Scientist: The target is the hydrogenase assembly chaperone HypC/HupF from Bacillota.

Target sequence: MCVAYPGRVVSIIGTHGMVDFSGTEVPVNLSMVPAKIGDYVLVHAGMAIQIVEKKEAHDWIDLFKEIEELEKE

Starting minibinder: SNSAKKIAEKMIKIIKKLIKALKEHGDPEVDSFEKIVNELEKKVKSGDAEDALEELKSLLIKVMILYYKVKNQ

Predicted starting complex, target first:
């Protein structure tokens, strides 16, 4: 489960949290970044590696949605 | 298709923008990424955009990860 685009942190319990990727919530290790609920995080190999600024995060999300729609064709 | 070409060109533009920012930090992987994106751009311009999509997506992910790793330093 490797996700290359940002997701929004929706809950935090200890070192982990639930991160929403366009309607799909997945558990993510948040121990490496000071993420808060509502932040956008870049996730790689099940771990948040970077907090991404909201406007920048939306640009990435839009791009990867376009790519995913093309892959269905 | 026109959709594949449009998305491929968008990915190339973003990859090149990230590479330009990364060159300021002197990482040797950046030269390799630049070579690959230039080769893929030629494929897209010659009408083989669909053949380039998987490689562009893979390159974009690698360049994104490096970009945020460097930005964090």
């Amino acid at each position: 489960m490797c996700v290359a685009y940002p997701g929004r942190v929706v809950s935090i319990i200890g070192t982990h949290g639930m991160v929403d990727f366009s309607g799909t919530e997945v558990p993510v290790n948040l121990s490496m970044v000071p993420a808060k609920i509502g932040d956008y995080v870049l996730v790689h190999a099940g771990m948040a590696i970077q907090i991404v600024e909201k406007k920048e995060a939306h640009d990435w999300i839009d791009l990867f949605k376009e790519i995913e729609e093309l892959e269905k064709e | 298709s026109n959709s594949a070409k449009k998305i491929a060109e968008k990915m190339i533009k973003i990859i090149k923008k990230l590479i330009k920012a990364l060159k300021e930090h002197g990482d040797p992987e950046v030269d390799s990424f630049e070579k690959i994106v230039n080769e893929l751009e030629k494929k897209v311009k010659s009408g083989d955009a669909e053949d380039a999509l998987e490689e562009l997506k893979s390159l974009l992910i690698k360049v994104m990860i490096l970009y945020y790793k460097v930005k964090n330093q």

All structures and binding changes here are predictions, not measurements.

True or false: a binder with I7->V, I14->N and M64->I would outperform the starting design.

Colleague: True, it is predicted to bind better, and becomes the working design. V7 trades target E66 for I67 while keeping L70, and N14 still lies against target W60 and L63. I64 adds target L42 to its contacts with W60 and F64. No single mutation can take the credit.

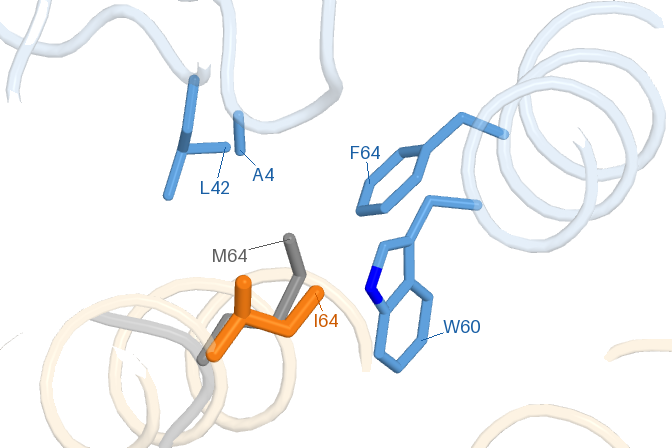
M64->I beside target A4, L42, W60 and F64, with the old side chain gray, the new one orange and target residues blue. In every panel, a dashed line is a polar contact in that particular model; a bond that most other predictions lack is treated as absent in the text.

Scientist: Do K17->R and K42->A improve the fit?

Colleague: Yes, predicted binding improves, and both join the working design. R17, in the first helix, grazes target W60, where lysine made no lasting contact. Arginine can lie against aromatic rings, but so faint a touch explains little. Position 42, in the second helix, stays off the interface.

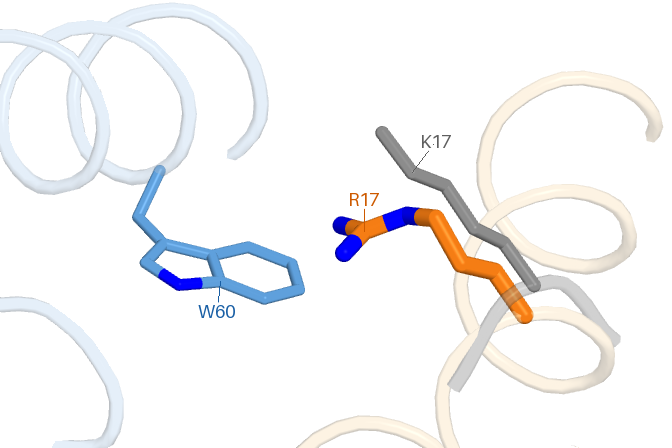
K17->R near target W60.

Scientist: Would K43->M leave binding unaffected?

Colleague: Yes, essentially, in the prediction. Neither side chain at this second-helix position engages the target, so the working design keeps K43.

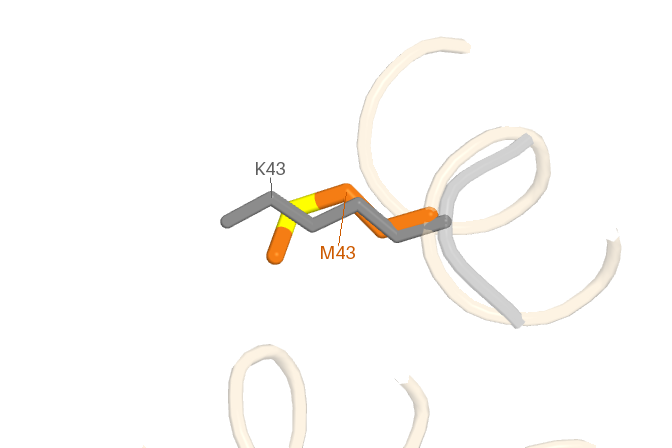
K43->M, with no target residue close enough to draw.

Scientist: Is a mutant with S1->A, L53->F and L60->F likely to gain or lose affinity?

Colleague: It is expected to lose a great deal. Position 1 stays clear of the target. In the third helix, F53 adds target I67 to L70, and F60 reaches target W60 and L63 as well as F64. However, binder A4, I61 and Y68 lose contact with target L70, F64 and E56, respectively. Perhaps the added bulk disturbs neighboring packing.

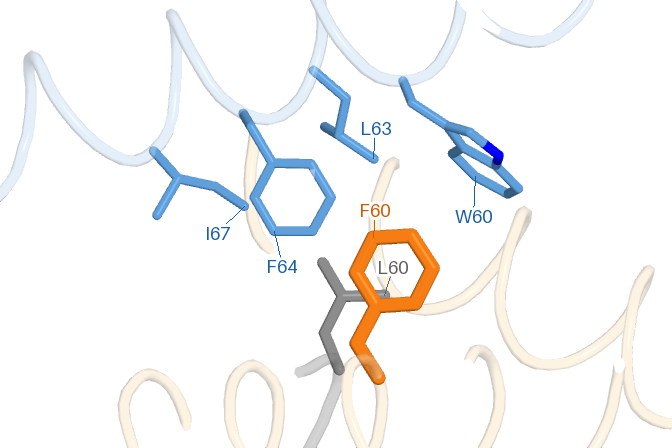
L60->F among target W60, L63, F64 and I67.

Scientist: Would R17->P, I64->V and N72->D beat the working design?

Colleague: No, the mutant is predicted to fall far behind. P17 loses the touch on target W60, and proline tends to disrupt helices. The smaller V64 keeps target W60 but loses L42 and F64. D72 merely brushes target Q50, without asparagine's hydrogen bond to the target I49 backbone. Any of these could contribute.

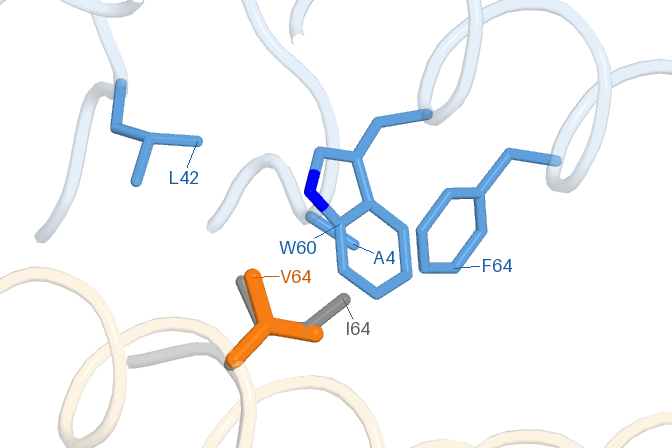
I64->V beside target A4, L42, W60 and F64.

Scientist: Do K10->S, K57->R and Y67->H make a better interface?

Colleague: No, computed binding worsens. R57 preserves the contact with target I67 and the salt bridge to E71, and H67 skims target E56 as tyrosine did. The likelier cost is S10, which gives up the salt bridge to target E66 and most contact with L63. Binder I64 also loses target L42, and N72 loses its hydrogen bond.

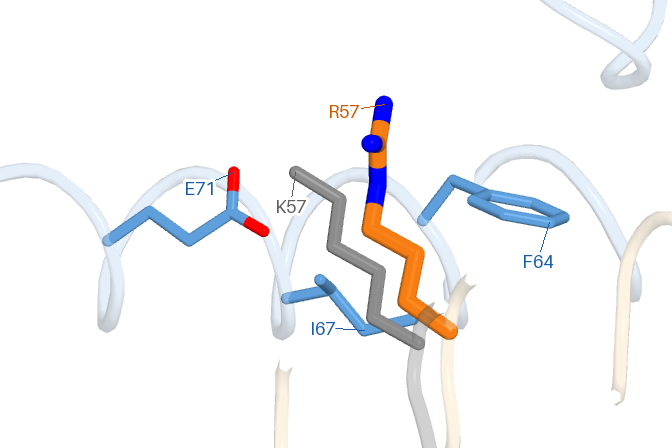
K57->R beside target F64, I67 and E71.

Scientist: Is binding indifferent to A4->L and I61->G in the binder?

Colleague: No, it is predicted to drop. L4 meets target L70 just as alanine did. I61 rested against target A4 and F64, whereas glycine only grazes that alanine. Removing the side chain probably leaves a hydrophobic gap and may loosen the helix.

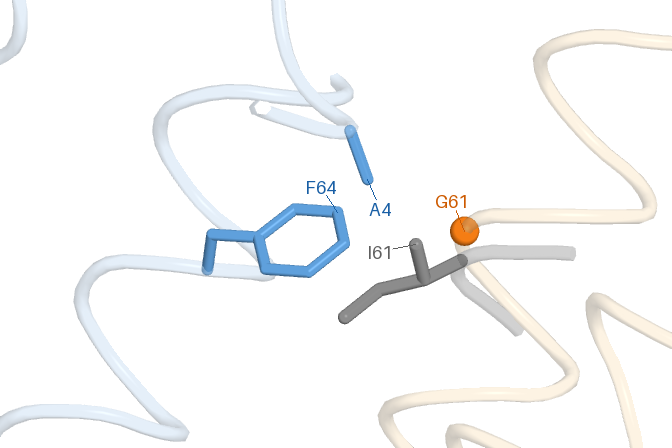
I61->G near target A4 and F64.

Scientist: What about affinity with L18->I, L60->W and K71->Y?

Colleague: A large loss is predicted, and the binder has no reliable placement, so its new contacts are unknown. Previously, L18 met target W60, L60 met target F64, and K71 brushed target E56. As with phenylalanine, a large ring at binder position 60 may crowd the interface, though neither mutant isolates it.

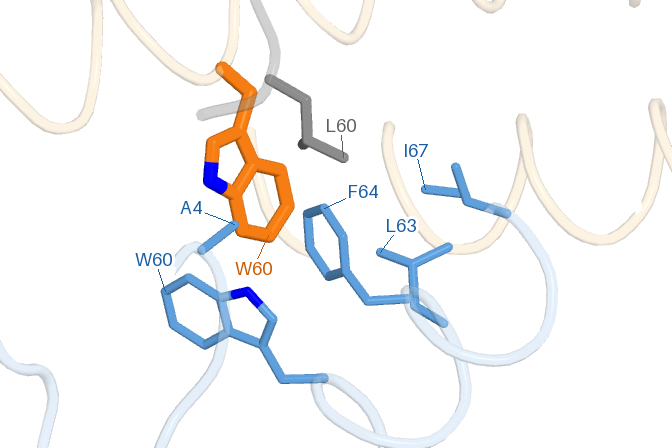
L60->W with target A4, W60, L63, F64 and I67.

Scientist: True or false: K57->V with N72->D would outperform the working design.

Colleague: False, predicted binding is far weaker. V57 keeps target I67 but cannot form the salt bridge to E71, and D72 loses the hydrogen bond to target I49. The binder shifts: its Y67 gains a hydrogen bond to target E56, but its A4 and L53 leave target L70, and N14 leaves target W60. Removing a positive charge and adding a negative one probably suits this acidic surface poorly.

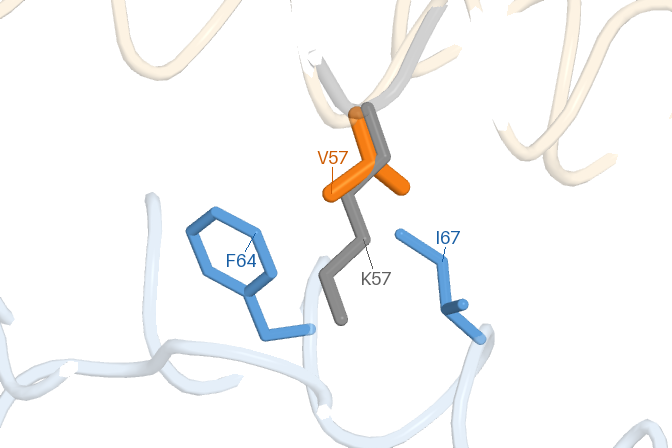
K57->V near target F64 and I67, with the old binder laid onto the new pose.

Scientist: Do S3->V, A4->N and R17->Y improve complementarity?

Colleague: No, modelled binding worsens sharply. V3 makes firmer contact with target L70, but polar N4 makes less, and Y17 loses the touch on target W60. Binder E54 also approaches target E71, a possible repulsion. These modest changes don't fully explain the drop.

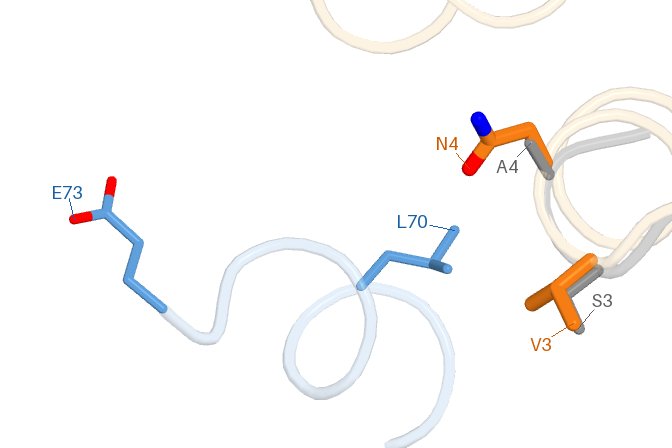
S3->V and A4->N near target L70 and E73.

Scientist: Would the reversion I64->M leave binding as it is?

Colleague: No, predicted binding rises, and M64 enters the working design. Methionine keeps target W60 and F64 but loses L42, and binder A4 eases off target L70, so the contacts don't explain the gain. Its flexible chain may fit the two rings better than branched isoleucine. The first mutant may therefore have improved despite M64->I.

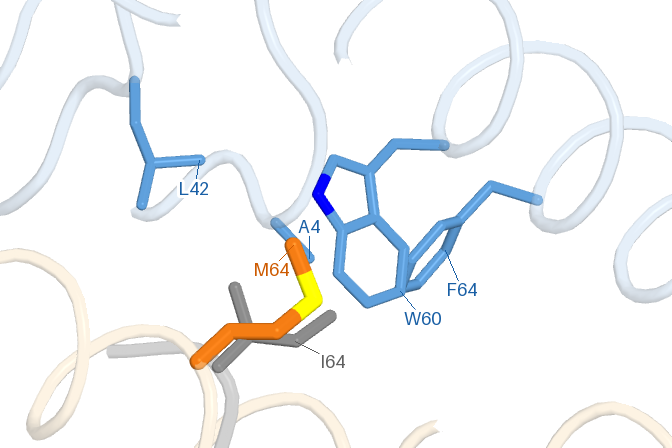
I64->M beside target A4, L42, W60 and F64.

Scientist: Would S3->D with Y68->A gain or lose affinity?

Colleague: It is expected to lose. Position 3 skims target L70 either way. Y68 lay against target L42, Q50, V52 and E56, and hydrogen-bonded to E56 and W60. Alanine reaches only target I49 and Q50 and loses both bonds, the probable cost, although binder I65 picks up target I49.

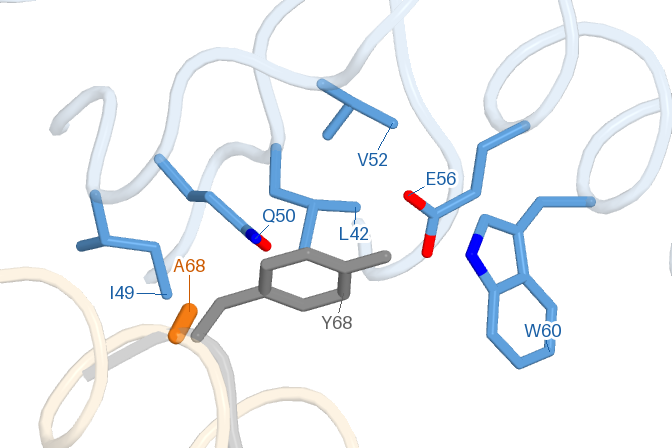
Y68->A among target L42, I49, Q50, V52, E56 and W60.

Scientist: Would a binder with A4->L, M64->I and K69->R come out ahead?

Colleague: No, it is predicted to bind much worse. L4 only grazes target L70, like alanine, and R69 loses lysine's light contacts with target H44 and I49. I64 regains target L42, but the preceding reversion already favored methionine, so isoleucine probably accounts for some of the loss.

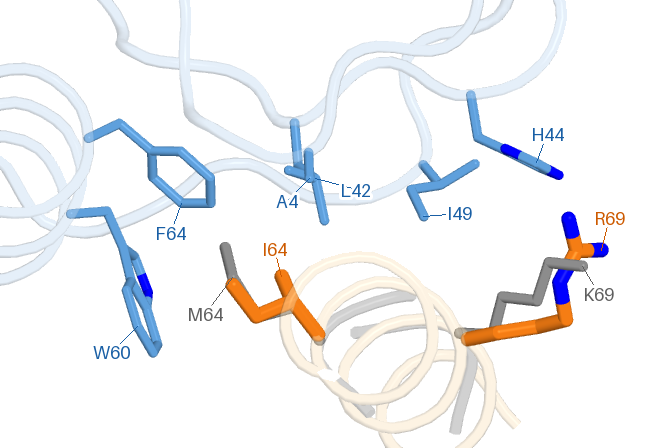
M64->I and K69->R near target A4, L42, H44, I49, W60 and F64.

Scientist: Do K10->Y, N14->F and N72->I fit the target better?

Colleague: No, computed binding is far worse, and the binder's position is too uncertain to read contacts. The mutations replace K10, which met target L63 and paired with E66; N14, beside target W60; and N72, which brushed target M32, I49 and Q50. Lost charge pairing or crowding by the rings could be responsible.

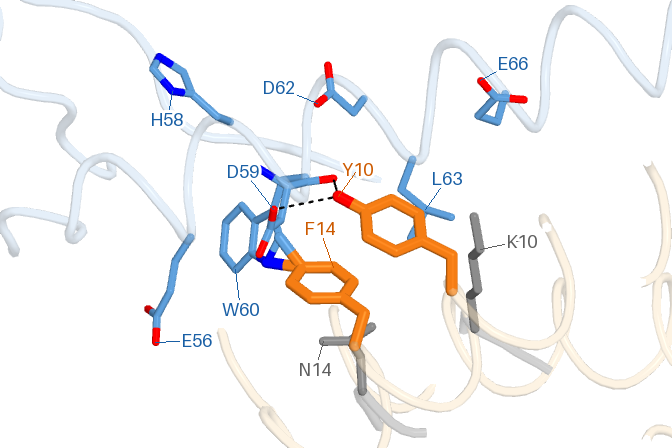
K10->Y and N14->F with target E56, H58, D59, W60, D62, L63 and E66.

Scientist: Would L53->F with K69->M leave binding unchanged?

Colleague: No, it is predicted to rise, and the working design takes both. F53 spans target I67 and L70, where leucine met only L70. M69 settles against target I49, which lysine only brushed. Both plausibly bury more hydrophobic surface. F53 also appeared in the poor mutant containing L60->F, which now casts more suspicion on F60.

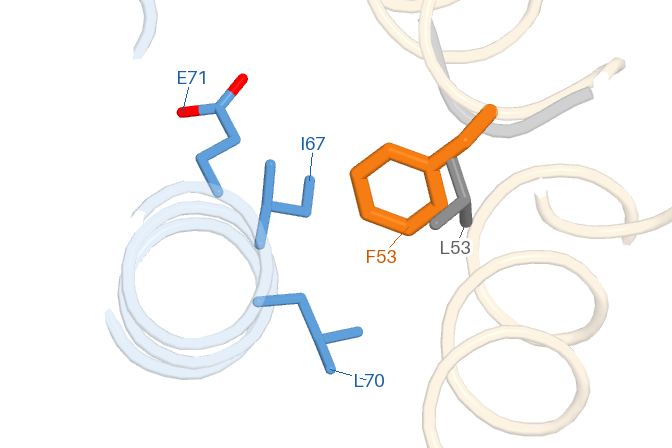
L53->F beside target I67, L70 and E71.

Scientist: Does N2->M gain or lose affinity?

Colleague: Probably neither; predicted affinity holds. Neither residue makes lasting contact with the target, so N2 stays.

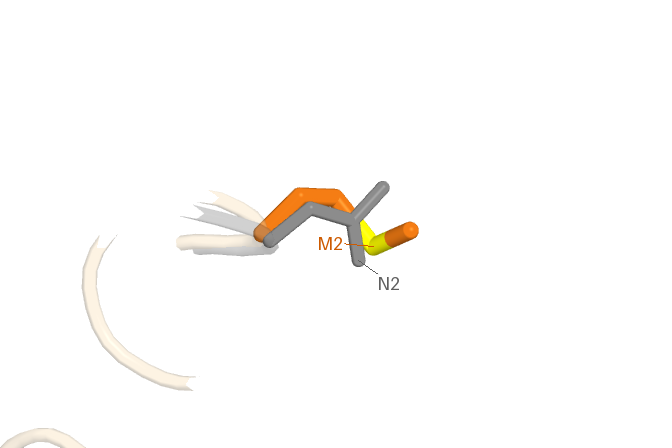
N2->M, with no target residue close enough to draw.

Scientist: Which design is best overall?

Colleague: The one carrying I7->V, I14->N, K17->R, K42->A, L53->F and K69->M. It is predicted to bind far better than the start, with a confidently modelled interface.

Final sequence: SNSAKKVAEKMIKNIKRLIKALKEHGDPEVDSFEKIVNELEAKVKSGDAEDAFEELKSLLIKVMILYYMVKNQ

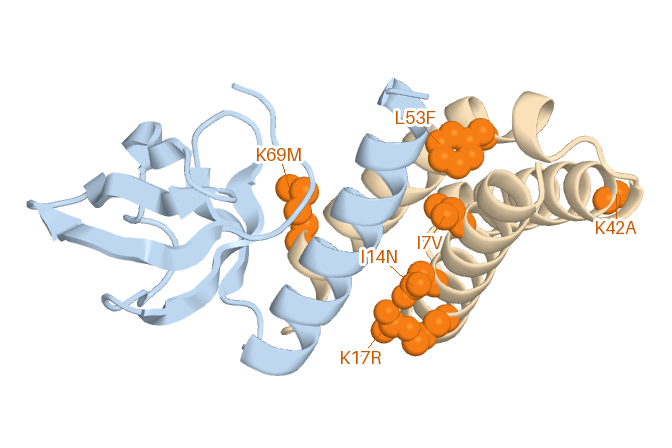
The final complex, with the target pale blue, the binder pale orange and side chains that differ from the start as orange spheres.

Scientist: What does this target want from a binder?

Colleague: The predictions favor hydrophobic side chains from the first and third helices along the target's W60, L63, F64, I67 and L70. Binder L18, L60, I61 and M64 surround the two aromatic rings, with N14 also beside target W60, while V7, M11 and F53 cover the I67 and L70 end. Binder I65 and M69 meet target H44 and I49 on the strands.

They also favor positive charges at binder 10 and 57, facing target E66 and E71, and tyrosine at 68 for its ring contacts and hydrogen bonds.

They argue against large rings at binder 10, 14 and 60, small residues at 61 and 68, proline at 17 and aspartate at 72, though all of these come from combined mutations. The cleanest lesson is methionine over isoleucine at 64: touching more target residues need not improve predicted binding.